# Nanobody mutations at the surface of ApaG

Target, the Co2+/Mg2+ efflux protein ApaG from Flavobacteriales: MTTALNSGIIISVDSRYEEKFSNPIAKLYLFSYGIRIENKNEGAIQLISRYWKITDSNTHEREVKGEGVIGEKPIIKPGESYTYRSSCDFTTDMGKMSGYYVMKNLESGLNFNVEIPEFSLIVPYKLN

Starting nanobody (VHH): EVQLVESGGGLVQTGDSLRLSCAASGSTRSLVTVAWFRQAPGKQRELVARVVGVDDPKYADFAKVRFTISRDTAKQTVYLQMSSLRPEDTAVYYCAVQPRERDYWGQGTQVTVSS

Folding the sequences together gives this model.
Amino acid sequence: MTTALNSGIIISVDSRYEEKFSNPIAKLYLFSYGIRIENKNEGAIQLISRYWKITDSNTHEREVKGEGVIGEKPIIKPGESYTYRSSCDFTTDMGKMSGYYVMKNLESGLNFNVEIPEFSLIVPYKLN
Amino acid sequence: EVQLVESGGGLVQTGDSLRLSCAASGSTRSLVTVAWFRQAPGKQRELVARVVGVDDPKYADFAKVRFTISRDTAKQTVYLQMSSLRPEDTAVYYCAVQPRERDYWGQGTQVTVSS
């Protein structure tokens, strides 16, 4: 689990290899990842959009921008958390993800970025 | 490119059941992350149900007892079984998938529940 604090927001990430949905012969390595977002600010925040940089171990990179997360733009009250799980696939058995959320402070109306800590996605039998 | 086509919506009465289908086609790799959303007039789109990988499905509170999400990866189809329908379930229902972190949405299917 990887954890970071930025702009009064705590981001925690866990990941899991999805063996049943993967097919190494076809170069499909699928992972799921869980995100916990905790609001330590005094005002409510809303998640507006996400940005991901996704790097395969063969150095291929791709970027994704999307509204919300998994189709939602959650409002997180002070002291509360929001959790969700999503998935990502690679063509190799190792990769990494990093990025940021665009958040809105609902008291000021201003947007701000919250970095998502980089995390690795590694097929378990590759871990030593 | 992934294309999603929903079907099975329509006009029904309170207490009826409906089964929505979502056929996926194109370059989809798998249906690992699948969801149903709905949007009533003048309201924001809201989650109905989601399943990721081998996890148990997650449901919105209004759906936990009455709705069931499922998928058939061999047929590349996602389903939403709805029972005990109520007028407040009236909405356009969308299926969504997220291969490679990219969101793909269907065009939606209208469900109208009369009292």
């Amino acid at each position: 689990m990887t954890t970071a604090l930025n702009s009064g927001i705590i981001i925690s990430v866990d990941s899991r290899y999805e063996e049943k949905f993967s097919n190494p012969i076809a170069k499909l390595y699928l992972f799921s990842y869980g995100i916990r977002i905790e609001n330590k600010n005094e005002g409510a925040i809303q998640l507006i959009s996400r940005y991901w940089k996704i790097t395969d171990s063969n150095t291929h990179e791709r970027e994704v921008k999307g509204e919300g997360v998994i189709g939602e733009k959650p409002i997180i009250k002070p002291g509360e958390s929001y959790t969700y799980r999503s998935s990502c696939d690679f063509t190799t058995d190792m990769g990494k993800m990093s990025g940021y959320y665009v958040m809105k402070n609902l008291e000021s109306g201003l947007n701000f970025n919250v970095e998502i800590p980089e995390f690795s996605l590694i097929v378990p039998y590759k871990l030593n | 490119e992934v294309q999603l086509v929903e079907s099975g919506g329509g006009l029904v009465q309170t207490g009826d059941s409906l089964r929505l289908s979502c056929a996926a086609s194109g370059s989809t790799r798998s249906l690992v992350t699948v969801a149903w959303f709905r949007q009533a007039p003048g309201k924001q789109r809201e989650l109905v149900a989601r399943v990721v990988g081998v996890d148990d499905p997650k449901y919105a509170d209004f759906a936990k007892v009455r709705f069931t999400i499922s998928r058939d990866t061999a047929k590349q189809t996602v389903y939403l079984q709805m029972s005990s329908l109520r007028p407040e379930d009236t909405a356009v229902y969308y299926c969504a998938v997220q291969p490679r972190e990219r969101d793909y949405w269907g065009q939606g299917t209208q469900v109208t529940v009369s009292s």

The site is mostly β-strand, with a short helix (target K20 and F21) and a loop (target I70, G71 and E72). Numbering is sequential along each chain, not an antibody scheme, and mutations are always in the binder. All structures and binding outcomes here come from computation, and none has been measured. Each round is compared with the reference, the best design so far, which is initially the starting nanobody.

## Round 1: G53P/D103H

Binder G53 in CDR2 grazes target E18 and F21, while D103 in CDR3 forms a salt bridge with target R50. Predicted affinity falls sharply, and the pair is dropped. No reliable pose emerges. Proline may distort CDR2, but the mutations cannot be judged separately.

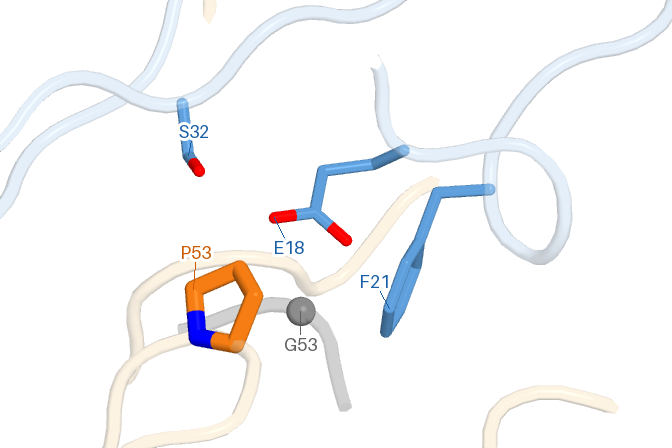
G53P near target E18, F21 and S32, with the old side chain gray, the new one orange and target residues blue. In every panel, a dashed line is a polar contact in that particular model; the text goes by what most predictions agree on, which may be fewer bonds.

## Round 2: V54L/Q98E

Binder V54 in CDR2 rests against target K20 and F21, and Q98 in CDR3 hydrogen-bonds to target S86. Predicted affinity is about unchanged, so the reference stays. Leucine keeps both helix contacts, while glutamate loses the hydrogen bond.

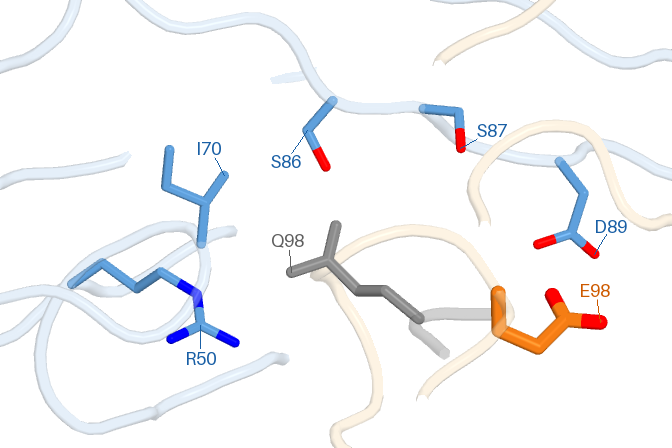
Q98E with target R50, I70, S86, S87 and D89.

## Round 3: T33V/V54L

Binder T33 in CDR1 hydrogen-bonds to target S87, and V54 again meets the helix. The pair is expected to help and becomes the reference. Valine packs against target I70 and S86, and leucine stays on target K20 and F21. Nonpolar packing may suit both spots, though neither mutation is isolated.

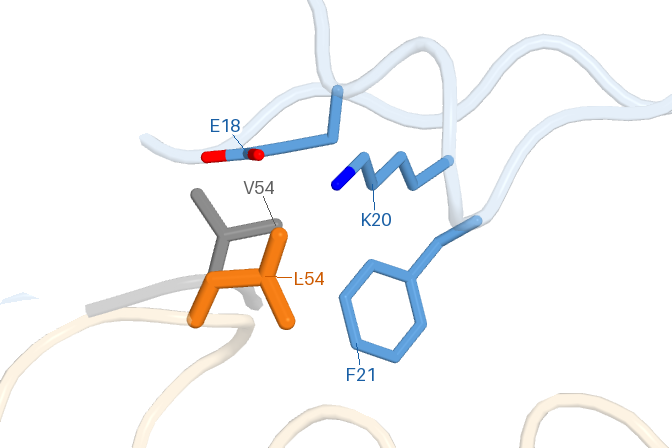
V54L beside target E18, K20 and F21.

## Round 4: S30T/E101L

Binder S30 in CDR1 has no stable contact. Binder E101 in CDR3 pairs with target R50, hydrogen-bonds to target Y33 and S86, and lies against target I54 and V64. The predicted effect is negative, and neither is kept. Threonine only brushes the target. Leucine adds packing on target C88 and M97, which probably cannot repay the lost salt bridge and side-chain hydrogen bonds.

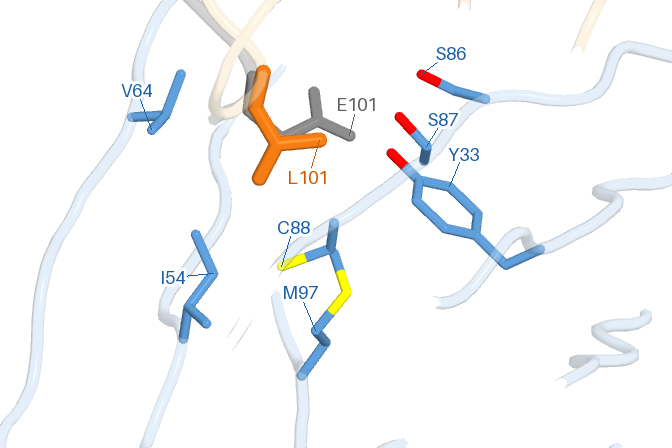
E101L among target Y33, I54, V64, C88 and M97.

## Round 5: R50G/L54R

In CDR2, binder R50 contacts target I70 and its backbone and pairs with target E72, while binder L54 covers target K20 and F21. Predicted affinity drops steeply, leaving the reference in place. The complex has no dependable pose. Glycine removes a large contact, and arginine could repel target K20.

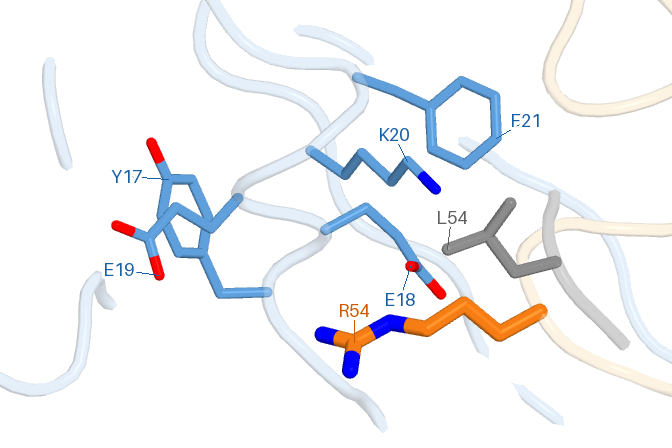
L54R near target E18, E19, K20 and F21.

## Round 6: R102Y/D103L

Binder R102 in CDR3 skims target E63, and D103 pairs with target R50. The predicted effect is neutral, and the pair is set aside. Tyrosine reaches target V64 and the K65 backbone, and leucine meets target I70. These contacts may offset the lost salt bridge.

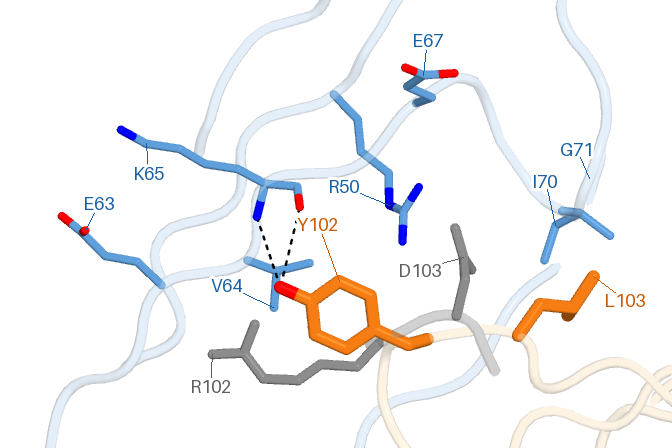
R102Y/D103L with target R50, E63, V64, K65 and I70.

## Round 7: R50Q/E101I

Binder R50 holds target I70 and E72, and binder E101 bonds to target Y33, R50 and S86. This pair is expected to hurt badly and is discarded. The pose shifts, glutamine makes only glancing contact, and isoleucine retains just the packing on target I54 and V64. Losing both polar networks is the likely cost.

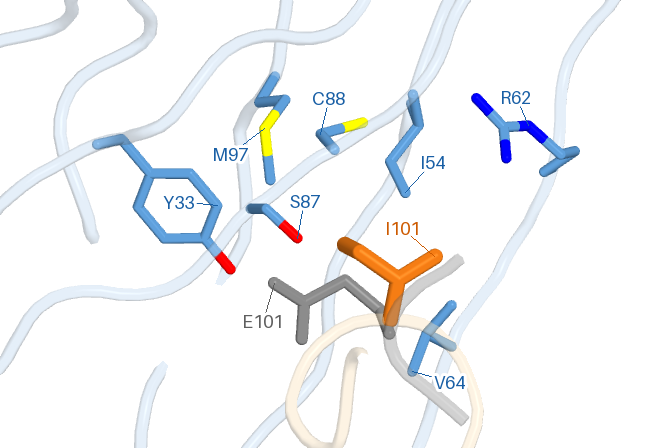
E101I among target Y33, I54, V64 and C88.

## Round 8: V52I/D55I

In CDR2, binder V52 lies on target R85 and S86, and D55 forms salt bridges with target R16 and R85. The predicted effect is strongly negative, so the reference stands. Both isoleucines pack on target R85. Two purely nonpolar side chains probably suit this charged patch poorly.

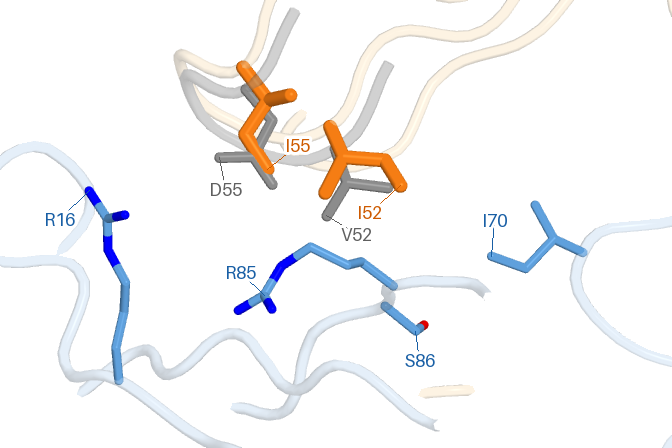
V52I/D55I with target R16, I70, R85 and S86.

## Round 9: R100S

Binder R100 in CDR3 pairs with target D89 but also presses against the like-charged target R62. Predicted affinity rises, and R100S enters the reference. Serine packs on target C88 and hydrogen-bonds to the side chain and backbone of target D89, while binder E101 gains a bond to target W52. The small side chain likely relieves repulsion and still satisfies the aspartate.

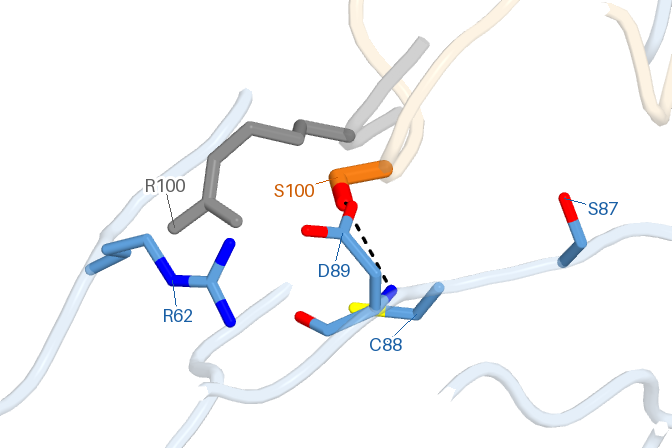
R100S beside target R62, S87, C88 and D89.

## Round 10: Q98F/D103Y

Binder Q98 touches target I70 and hydrogen-bonds to target S86, and D103 pairs with target R50. Little changes in predicted affinity, and neither is adopted. Phenylalanine keeps only the I70 contact. Tyrosine packs on target R50, V69 and I70 and adds hydrogen bonds, perhaps balancing what is lost.

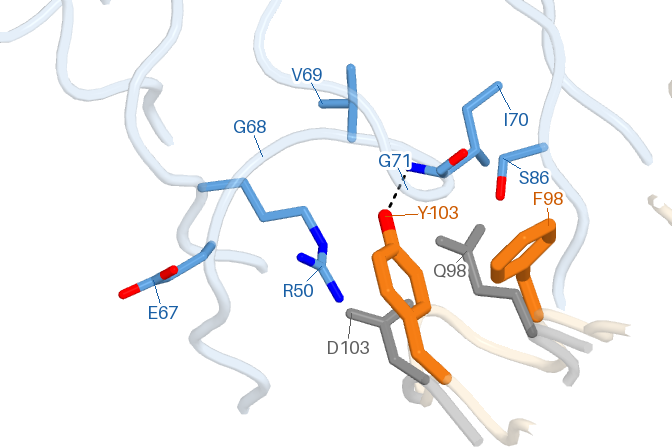
Q98F/D103Y with target R50, V69, I70 and S86.

## Round 11: Q98E/R102Y

Binder Q98 contacts target I70 and S86, and R102 now rests on target V64. The pair is expected to hurt and is not kept. Glutamate loses both contacts, tyrosine merely preserves the V64 packing, and binder S100 loosens from target C88 and D89. Each mutation appeared earlier in a neutral pair, so the cost may depend on context.

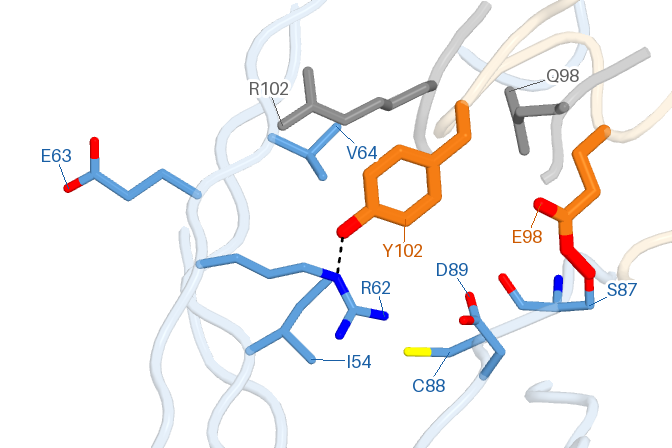
Q98E/R102Y with target R62, V64, S87 and D89.

## Round 12: S30T/D103R

Binder S30 has no lasting contact, and D103 pairs with target R50. The predicted effect is positive, and both join the reference. Threonine also stays clear of the target, while arginine lies along target I70 and G71. That packing may outweigh the salt bridge, although neither mutation is tested alone.

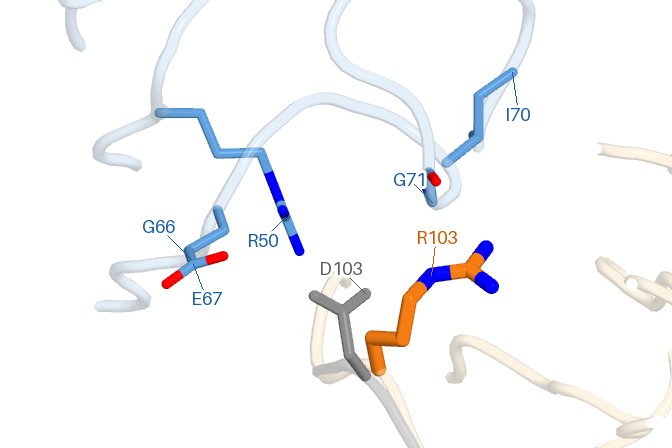
D103R near target R50, E67, I70 and G71.

## Round 13: R29T/V52T

Binder R29 in CDR1 touches target L28 and pairs with target D89, and V52 sits on target R85. Predicted affinity rises, making this the reference. Binder T29 packs against target L28 and L30, and T52 keeps its packing while hydrogen-bonding to the target R85 backbone. Threonine's methyl and hydroxyl plausibly suit these two spots respectively.

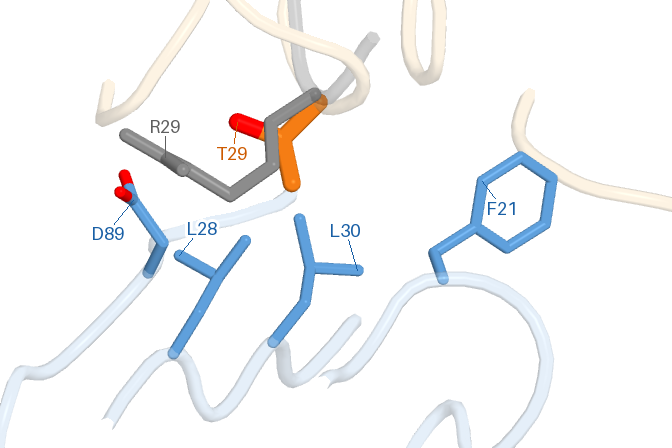
R29T with target F21, L28, L30 and D89.

## Round 14: G53Y/S100Y

Binder G53 just reaches target F21, and S100 fits against target C88 and D89. A large fall in affinity is predicted, and the pair is dropped. Binder Y53 meets target R16 and E18, and Y100 contacts target I54, R62 and V64, among others. However, the pose moves and CDR1 loses packing, suggesting that one or both rings are too bulky.

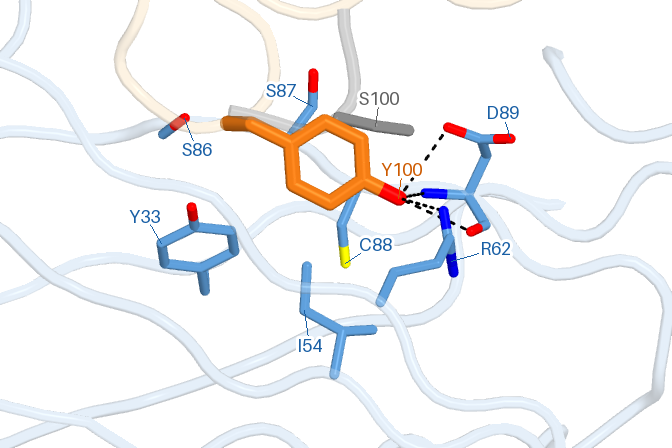
S100Y among target I54, R62, S87, C88 and D89.

## Round 15: R103Y

Binder R103 lies along target I70 and G71. The predicted effect is large and negative, so arginine stays. Tyrosine touches the same residues, while binder V33, R50 and S100 lose contacts elsewhere. The local contacts do not explain the drop, especially since tyrosine was tolerated here in round 10.

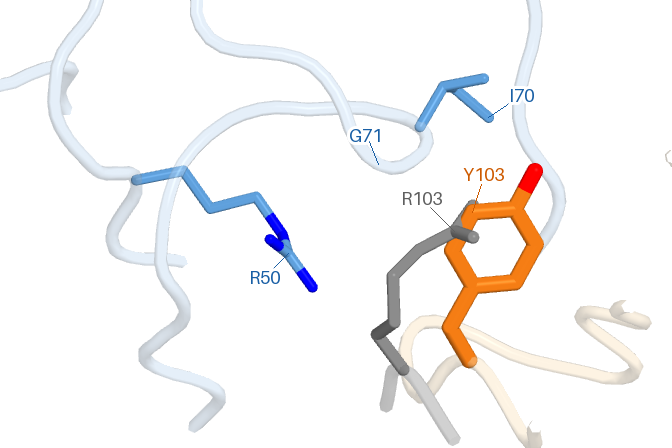
R103Y beside target R50, I70 and G71.

## Round 16: R50H/D55Y

Binder R50 contacts target I70 and the T83 backbone, and D55 pairs with target R16 and R85. Predicted affinity holds roughly steady, as does the reference. Histidine keeps the I70 packing, tyrosine hydrogen-bonds to target E18 and R85, and binder K58 gains a salt bridge with target E72. These polar contacts may replace the original ones.

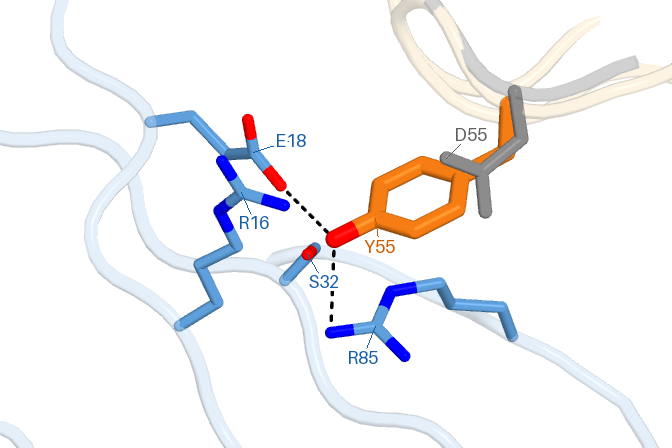
D55Y with target R16, E18, S32 and R85.

## Round 17: T28R/E101D

Binder T28 in CDR1 makes no persistent contact. Binder E101 bonds to target Y33, R50, W52 and S86 and packs on target V64. The pair is expected to hurt greatly and is discarded. Arginine finds no partner, while aspartate keeps the polar bonds but no longer reaches target V64.

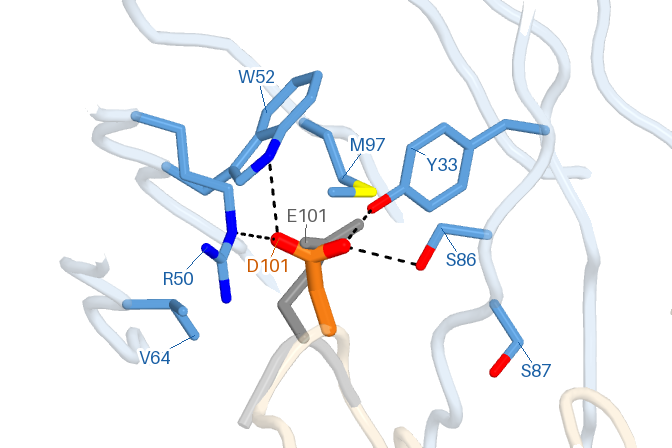
E101D among target Y33, R50, W52, V64 and S86.

## Round 18: E101D

Binder E101, with the same polar bonds and packing on target Y33, W52 and V64, now changes alone. Predicted affinity falls sharply, and glutamate stays. Aspartate retains the bonds but loses that packing, so it can account for round 17 without T28R. Glutamate's extra methylene probably lets it fill the pocket while placing its charge.

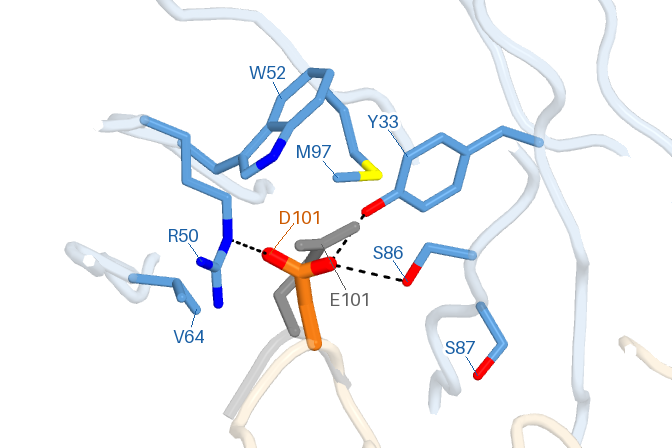
E101D alone, with target Y33, R50, W52, V64 and S86.

## The resulting design

The best design is the round 13 reference, carrying R29T/S30T/T33V/V52T/V54L/R100S/D103R. Its predicted affinity is far above that of the starting nanobody, and its interface is modelled with confidence.

Its sequence: EVQLVESGGGLVQTGDSLRLSCAASGSTTTLVVVAWFRQAPGKQRELVARVTGLDDPKYADFAKVRFTISRDTAKQTVYLQMSSLRPEDTAVYYCAVQPSERRYWGQGTQVTVSS

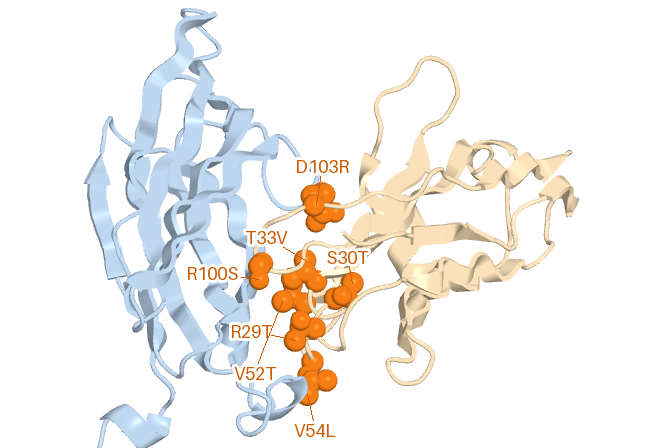
The final complex, with the target pale blue, the binder pale orange and side chains that differ from the start as orange spheres.

## What this target wants from a binder

The predictions favor glutamate at binder position 101, where both charge and length appear to matter to the pocket of target Y33, R50, W52, V64 and S86. Beside it, they favor a small polar serine at 100 facing target D89, glutamine at 98 for target S86, and arginine at 103 along target I70 and G71.

In CDR1 and CDR2, the favored binder has threonine at 29 against target L28 and L30, valine at 32 and 33, threonine at 52 on the target R85 backbone, and leucine at 54 against the helix. Binder position 50 seems to need enough bulk to pack on target I70, and 55 a polar partner for target R85. Binder framework residues F37, L47 and W105 cover target G71 and E72.

The predictions argue against shorter or nonpolar side chains at binder 101, arginine at 100 next to target R62, and tyrosine in place of R103. Replacing binder G53 and placing isoleucines at 52 and 55 also look unfavorable, though that evidence comes only from paired mutations.